# Variants of a minibinder against a DUF2794 protein

The target was a DUF2794 domain-containing protein from Alphaproteobacteria.

Target sequence: MSFLPFVENFHNSKLIFSKNELRKILSCYSIGVSKGNWKDYAIFFDNHETSFCMFKHSLASPDCILTKTDKSKKNNITYNLQLQNNKKTRFTRIDDLLALLKRREFKIIPTQ

Starting binder sequence: SRYEVPLLFPRYNILYFLYGEKEARRLYDGGEVQTLEDLYRRGVSREEVEEAIAKAIERIVDDYVDKAEEILEAEAAANQ

Structure prediction before any mutation:
Amino acid sequence: MSFLPFVENFHNSKLIFSKNELRKILSCYSIGVSKGNWKDYAIFFDNHETSFCMFKHSLASPDCILTKTDKSKKNNITYNLQLQNNKKTRFTRIDDLLALLKRREFKIIPTQ
Amino acid sequence: SRYEVPLLFPRYNILYFLYGEKEARRLYDGGEVQTLEDLYRRGVSREEVEEAIAKAIERIVDDYVDKAEEILEAEAAANQ
């Protein structure tokens, strides 16, 4: 892997979660699983965005969608959180998104 | 052009780190140990559960990167 430039020039049209981002998402997701909120997940990616979808059960509609987007290709990343019946909420930091998700779904209040 | 990354559910990875591959596969395929409470009933401590979860997350993270790279490489080859 290190001798390939990670095919970065070819990959410039595709967006994925970083290891650190996915680690944080999975930590939050694990809390949701232990509380019974979610039973399954899926990760998707394409040219401009990637999504972590969380499912309450095997229905087709996700309960929660976390989306990372970079349309400018200048690494100007934004994150969106969409809960089942709510508008998307936009964030510039994944930590802020996950804090909101924990508050709304788990009633966990971030410490000051 | 939307791609799904096939990842193992965290339950299998947690069982893998607690019991090893053979027993994890047996428990997973048998539908056993569905919740964290099932682990506690089997005498696994909270500390052991937390460590297994952390290790499972790292394994999923590494698998995600590898799987995503494979998909992107396959797409590049198909577009030649």

The structures and binding changes described for each variant were predicted by a model, not measured.

## 1. Asparagine in place of Asp29

The first mutant removed a negative charge from the binder's second helix, where Asp29 made no lasting contact with the target. Introducing asparagine left the predicted affinity about the same. Asn29 was equally uninvolved, which probably explained the indifference to charge. The starting design remained the incumbent, the best design so far and the parent of the next mutant.

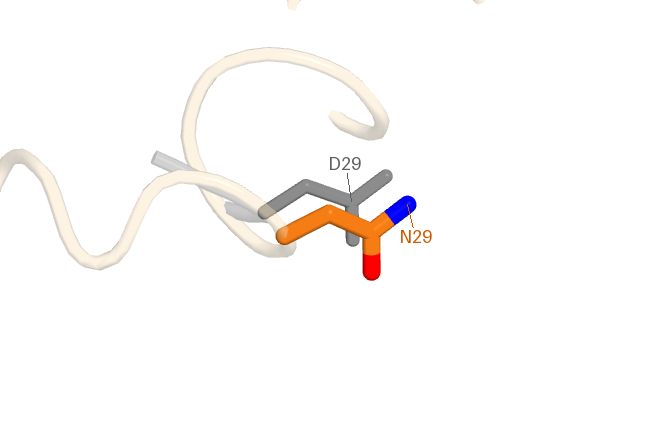
Asparagine (orange) in place of binder Asp29 (gray), with no target residue (blue in other close-ups) near enough to draw. In every panel, a dashed line is a polar contact in that particular model; some don't hold up in repeat predictions, and the text doesn't count them.

## 2. Tyrosine in place of Ala76

Ala76 lay near the end of the binder's fourth helix and had no steady partner on the target. Per the model, tyrosine here probably did not alter affinity. The ring found no partner either, so its added surface apparently went unused. The change was dropped.

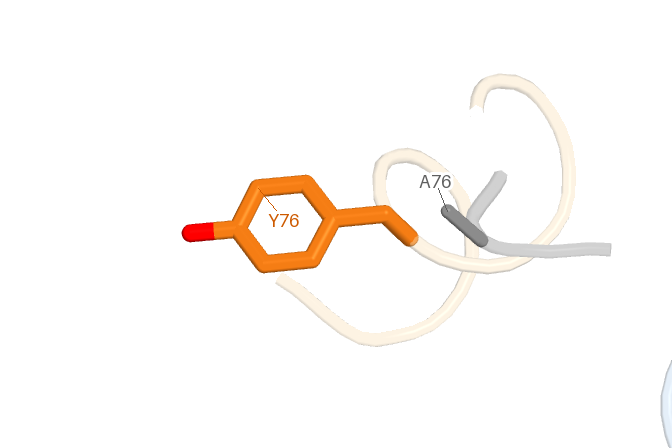
Tyrosine in place of binder Ala76, with the old binder overlaid on the new pose and no target residue within drawing range.

## 3. Tryptophan in place of Val61

Val61, in the binder's fourth helix, packed against Lys19, Leu22 and Arg23 of a target helix. With tryptophan there, the binder was predicted to bind less readily. The mutant could not be placed reliably, so its contacts were unknown. A site that accommodated valine may have lacked room for an indole ring. The incumbent stood.

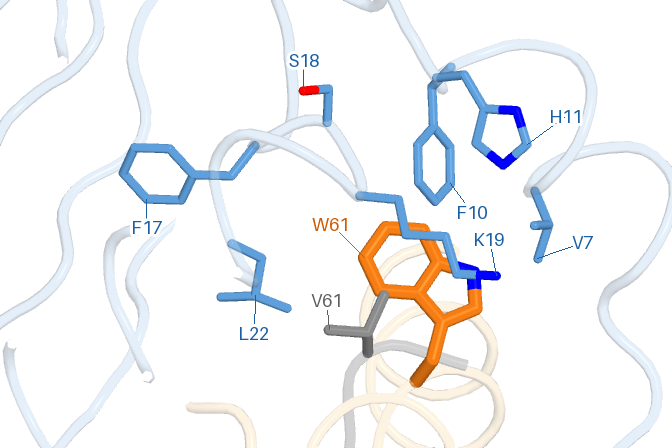
Tryptophan in place of binder Val61, shown with target residues including Phe17, Lys19 and Leu22.

## 4. Aspartate in place of Ile57

One turn earlier in the same binder helix, Ile57 rested against target Arg23 and Leu26. Introducing aspartate kept the computed affinity roughly level. Asp57 still touched target Leu26 and formed a hydrogen bond to target Ser30, while binder Glu58 ceased to pack against target Arg23. The polar bond may have offset the lost packing. The incumbent kept Ile57.

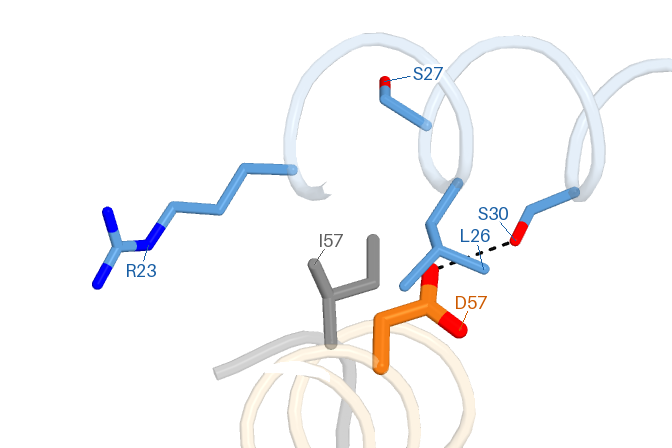
Aspartate in place of binder Ile57, beside target Arg23, Leu26, Ser27 and Ser30.

## 5. Isoleucine in place of Val61

This change added a single methylene group to the binder side chain that met target Lys19, Leu22 and Arg23. Per the model, isoleucine probably lowered affinity, and no dependable arrangement of the complex emerged. Isoleucine shares valine's branching and hydrophobicity, so this result, together with that for tryptophan, suggested a tight limit on size. Val61 stayed.

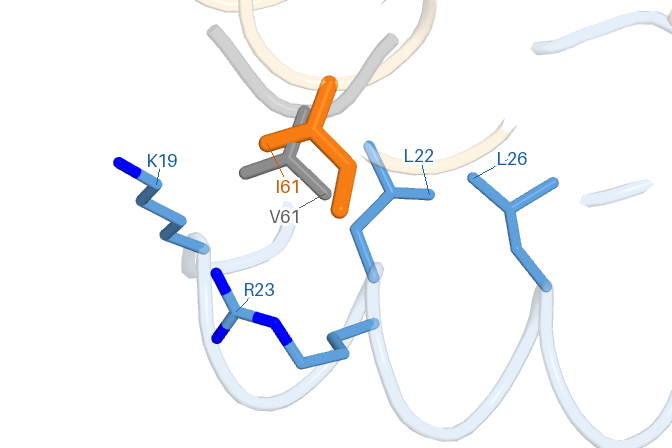
Isoleucine in place of binder Val61, with target Lys19, Leu22, Arg23 and Leu26.

## 6. Serine in place of Ile57

A small hydroxyl-bearing side chain replaced the binder isoleucine that lay against target Arg23 and Leu26. The binder was now expected to bind less readily, and its position was too uncertain to assign contacts. Serine may have given up packing without supplying a polar interaction as useful as aspartate's. The incumbent was unchanged.

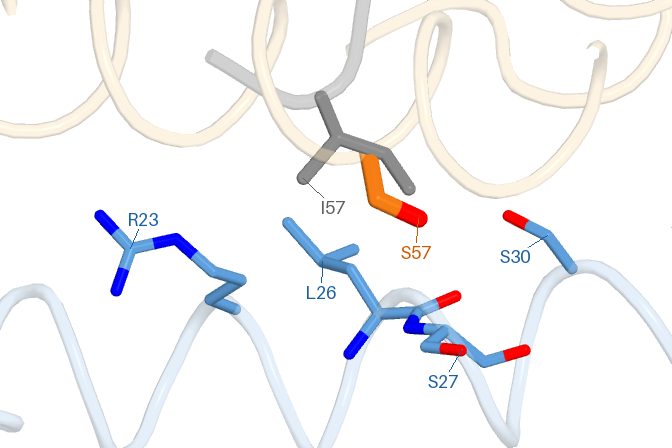
Serine in place of binder Ile57, with target Arg23, Leu26, Ser27 and Ser30.

## 7. Tryptophan in place of Ser1, glycine in place of Arg2, phenylalanine in place of Ile60

In the binder's opening loop, Ser1 grazed target Lys14, Phe45 and Asp46, and Arg2 lay against target Phe44. Ile60, in the fourth helix, contacted target Leu26. Introducing the three changes lowered the predicted affinity and left the binding geometry unresolved. Glycine had no side chain to offer Phe44, and either new ring might have crowded the interface, but the effects could not be separated. None was kept.

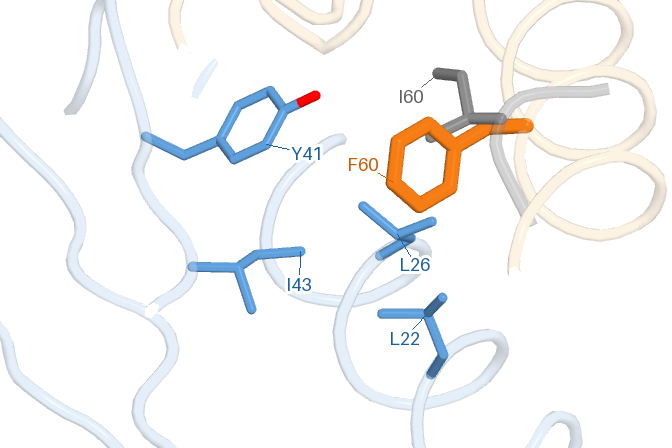
Phenylalanine in place of binder Ile60, with target Leu22, Leu26, Tyr41 and Ile43.

## 8. Glutamine in place of Asp62, tyrosine in place of both Leu72 and Glu75

Along the binder's fourth helix, Asp62 formed a salt bridge with target Lys19, Glu75 formed one with target Lys14, and Leu72 packed against target Lys14 and Phe45. Per the model, this combination probably lowered affinity. No trustworthy contacts could be read from it. Removing the acidic partners of the lysines was a plausible cause, although the bulk of the tyrosines could also have mattered. The starting design remained the incumbent.

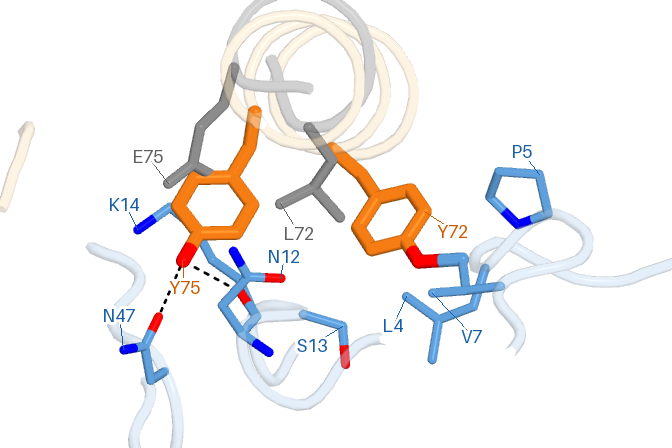
Tyrosines in place of binder Leu72 and Glu75, with target residues including Asn12, Ser13, Lys14 and Asn47.

## 9. Tryptophan in place of Phe9

Phe9, in the loop just before the binder's first helix, leaned on target Lys39. Carrying tryptophan, the binder was predicted to bind much as before. Trp9 packed against target Asp40 and hydrogen-bonded to it, a pairing that an indole NH can support. One contact seemed to have been traded for another of similar worth, and the change was not adopted.

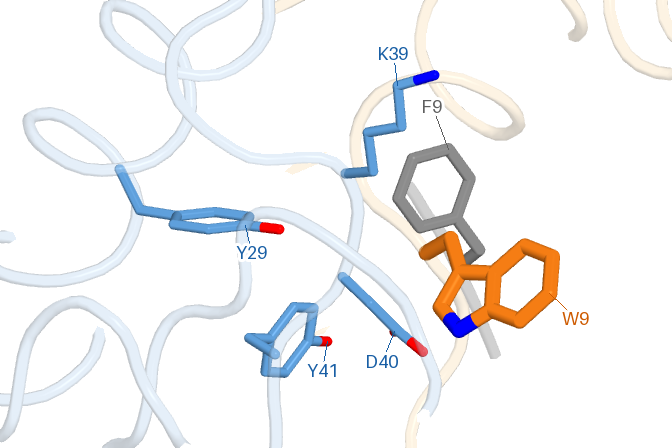
Tryptophan in place of binder Phe9, with target Tyr29, Lys39, Asp40 and Tyr41.

## 10. Leucine in place of Pro10

Pro10 sat at the start of the binder's first helix, against target Tyr41. Introducing leucine raised the predicted affinity greatly. Leu10 packed against Tyr29 and Ser30 on the target helix, and elsewhere binder Arg2 gained a hydrogen bond to target Ser51. Proline's ring folds back onto its own backbone, so the likely advantage was a longer side chain that could reach this helical surface. This mutant became the incumbent.

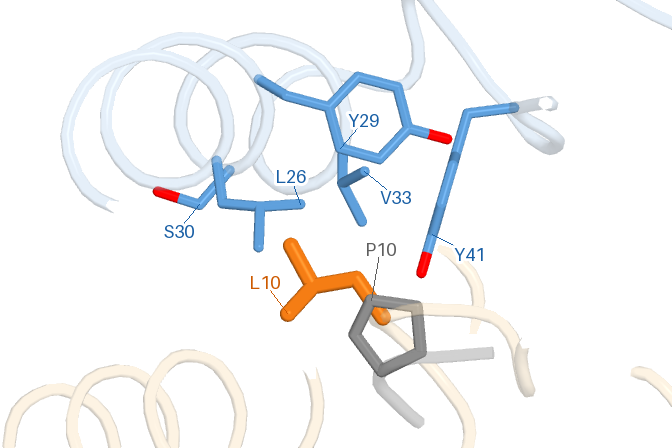
Leucine in place of binder Pro10, with target Leu26, Tyr29, Ser30, Val33 and Tyr41.

## 11. Isoleucine in place of Leu8, glutamine in place of Glu58, phenylalanine in place of Tyr64

The backbone of binder loop residue Leu8 hydrogen-bonded to target Tyr41. In the fourth helix, Glu58 packed against target Arg23 and formed a salt bridge with it. Binder Tyr64 lay among target Phe17, Leu22 and Ile43 and hydrogen-bonded to the Phe17 backbone.

Per the model, these changes probably lowered affinity sharply, and the binder had no well-defined placement. Although each preserved approximate size, together they removed a paired charge and a hydroxyl and moved a branch point closer to a bonded backbone. Any of these could have contributed. The Leu10 incumbent stood.

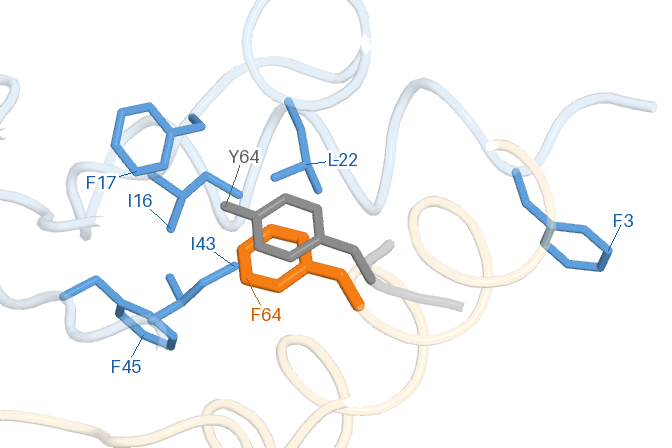
Phenylalanine in place of binder Tyr64, with target residues including Phe17, Leu22, Ile43 and Phe45.

## 12. Threonine in place of Leu36, valine in place of Ala68, arginine in place of Leu72

Leu36, in the binder's third helix, touched target Ser34. In the fourth helix, Ala68 only just reached target Phe45, while Leu72 packed against target Lys14 and Phe45. With all three changes, the binder was predicted to bind more readily.

Thr36 kept the contact with target Ser34 and added a hydrogen bond between their backbones. Val68 met target Phe6 and Ile16, Arg72 lay against target Phe10, and binder Val65 also reached target Phe6. Meanwhile, binder Arg2 lost its bond to target Ser51, and binder Phe9 lost its packing against target Asp40 and Tyr41. Fuller hydrophobic packing and the backbone bond may have outweighed those losses, though no single change could be credited. All three passed into the new incumbent.

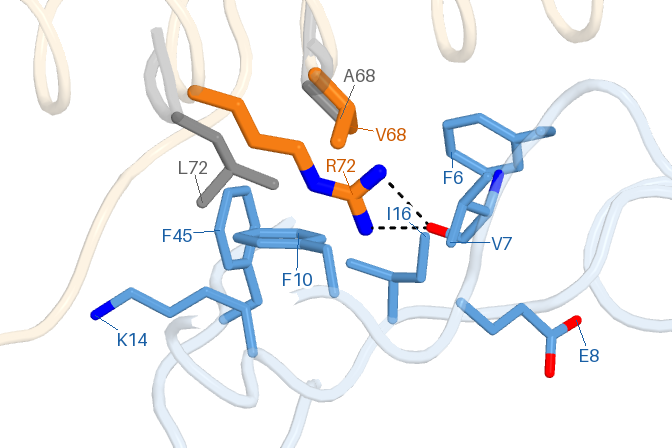
Arginine in place of binder Leu72 and valine in place of Ala68, with target residues including Phe6, Phe10, Lys14, Ile16 and Phe45.

## 13. Tyrosine in place of Ile57

In this incumbent, binder Ile57 rested on target Leu26 and Ser27. Introducing tyrosine lowered the computed affinity by a wide margin, and no reliable complex was obtained. The ring was probably too large for the space between the two helices. Ile57 was retained.

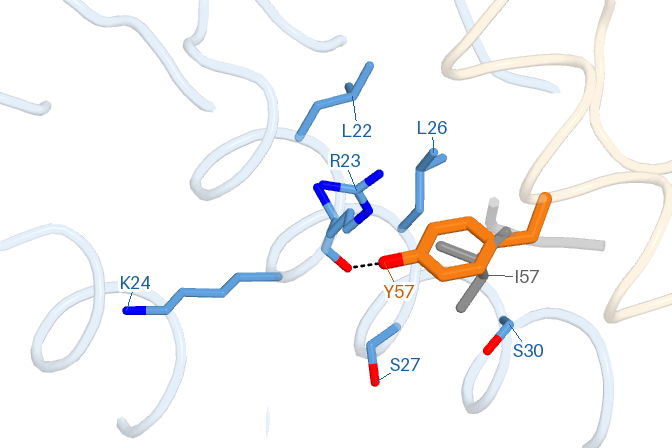
Tyrosine in place of binder Ile57, with target residues including Arg23, Leu26, Ser27 and Ser30.

## 14. Valine in place of Phe9, alanine in place of Leu10, valine in place of Ile57

Each change shortened a binder side chain. Phe9 had brushed target Asp40, Leu10 had covered target Tyr29, Ser30 and Val33, and Ile57 had met target Leu26 and Ser27. Per the model, the combination probably reduced affinity severely.

Ala10 retained only target Tyr29, Val57 contacted target Arg23 and Leu26, and Val9 skimmed target Lys39, Asp40 and Tyr41. Binder Glu58, Val65 and Arg72 also lost their packing against target Arg23, Phe6 and Phe10, respectively. Reduced reach at position 10 was consistent with mutant 10, but the other changes may have shared the cost. The incumbent was kept.

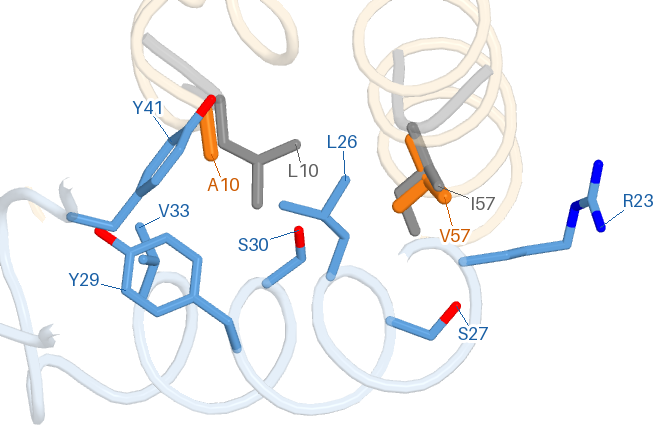
Valine in place of binder Ile57 and alanine in place of Leu10, with target residues including Arg23, Leu26, Tyr29, Ser30 and Val33.

## 15. Proline in place of Phe9

The incumbent's Phe9 made only glancing contact with target Asp40. With proline in this loop position, the binder was expected to bind more readily. Pro9 itself scarcely touched target Tyr41, but binder Ile60 now packed against that residue, while binder Val65 and Val68 lost contact with target Phe6. These contacts did not clearly explain the gain. Proline restricts backbone rotation and may have steadied the turn into the first helix. This mutant became the incumbent.

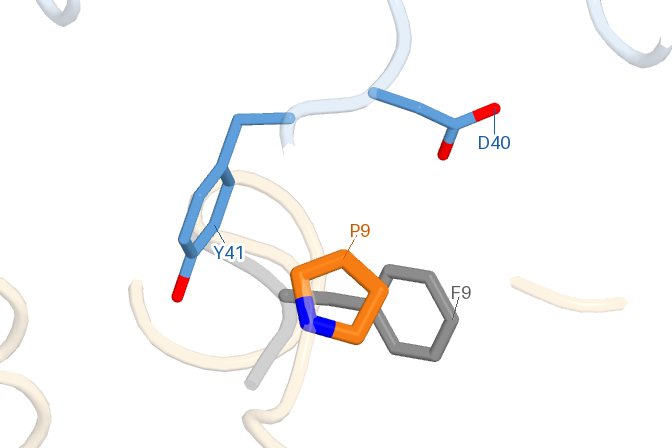
Proline in place of binder Phe9, with target Asp40 and Tyr41.

## 16. Glutamine in place of Leu10

Binder Leu10 lay across target Tyr29, Ser30 and Val33. Introducing glutamine left the predicted affinity about the same. Gln10 preserved the packing against Tyr29 and Val33 and hydrogen-bonded to Ser30, suggesting that reach mattered more here than strict hydrophobicity. The incumbent kept leucine.

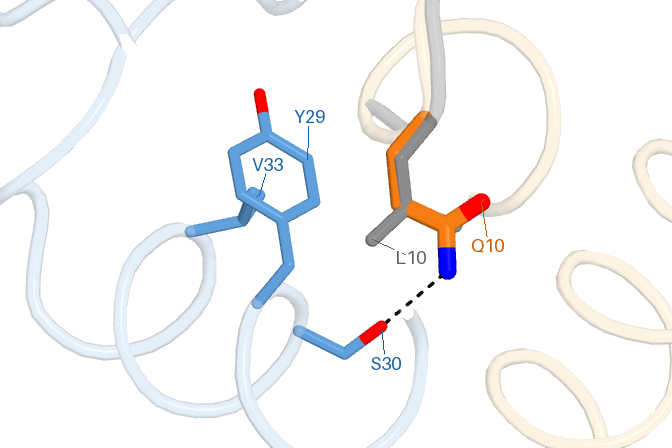
Glutamine in place of binder Leu10, with target Tyr29, Ser30 and Val33.

## The final design and the target's preferences

The best design overall was mutant 15, which was predicted to bind far better than the start. It carried proline in place of Phe9, leucine in place of Pro10, threonine in place of Leu36, valine in place of Ala68 and arginine in place of Leu72.

Final binder sequence: SRYEVPLLPLRYNILYFLYGEKEARRLYDGGEVQTTEDLYRRGVSREEVEEAIAKAIERIVDDYVDKVEEIREAEAAANQ

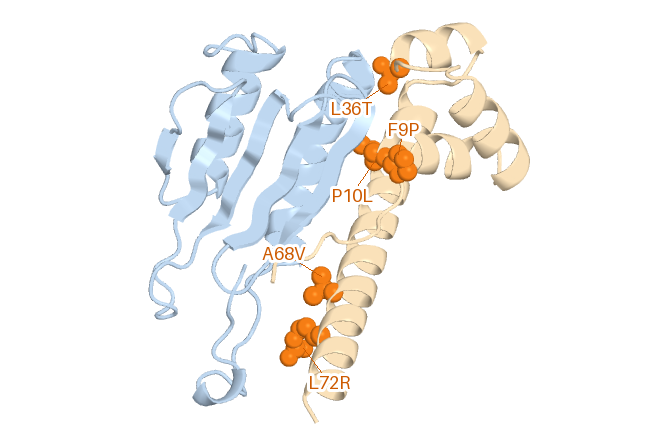
The final complex, with the target in pale blue, the binder in pale orange and the side chains that differ from the start as orange spheres.

Two binder segments carried most of the modelled interface. The opening loop ran along a target strand, with Tyr3 and Val5 making backbone hydrogen bonds to target Phe45 and Ile43, and Leu7 packing against target Tyr41 and Ile43. The fourth helix laid Ile57, Ile60, Val61 and Val65 along the target helix between Lys19 and Ser27, while Tyr64, Val68 and Ile71 covered a hydrophobic patch that included target Ile16, Phe17, Ile43 and Phe45.

The single changes gave the clearest guidance. The predictions favored proline at binder position 9 and, at 10, a side chain long enough to reach target Tyr29 and Val33, either leucine or glutamine. They favored valine at 61 and a medium-sized residue at 57, where aspartate matched isoleucine in the starting design. They disfavored the larger residues tried at 61 and both serine and tyrosine at 57. The changes at 29 and 76, which made no steady contact, offered nothing.

The remaining preferences rested on grouped changes. The predictions favored binder Thr36, Val68 and Arg72 as a set. They also favored keeping tyrosine at 64 and acidic residues at 58, 62 and 75, opposite target Arg23, Lys19 and Lys14. The combinations to avoid were those that stripped these polar groups, shortened positions 9, 10 and 57 together, or paired glycine at 2 with aromatic rings at 1 and 60.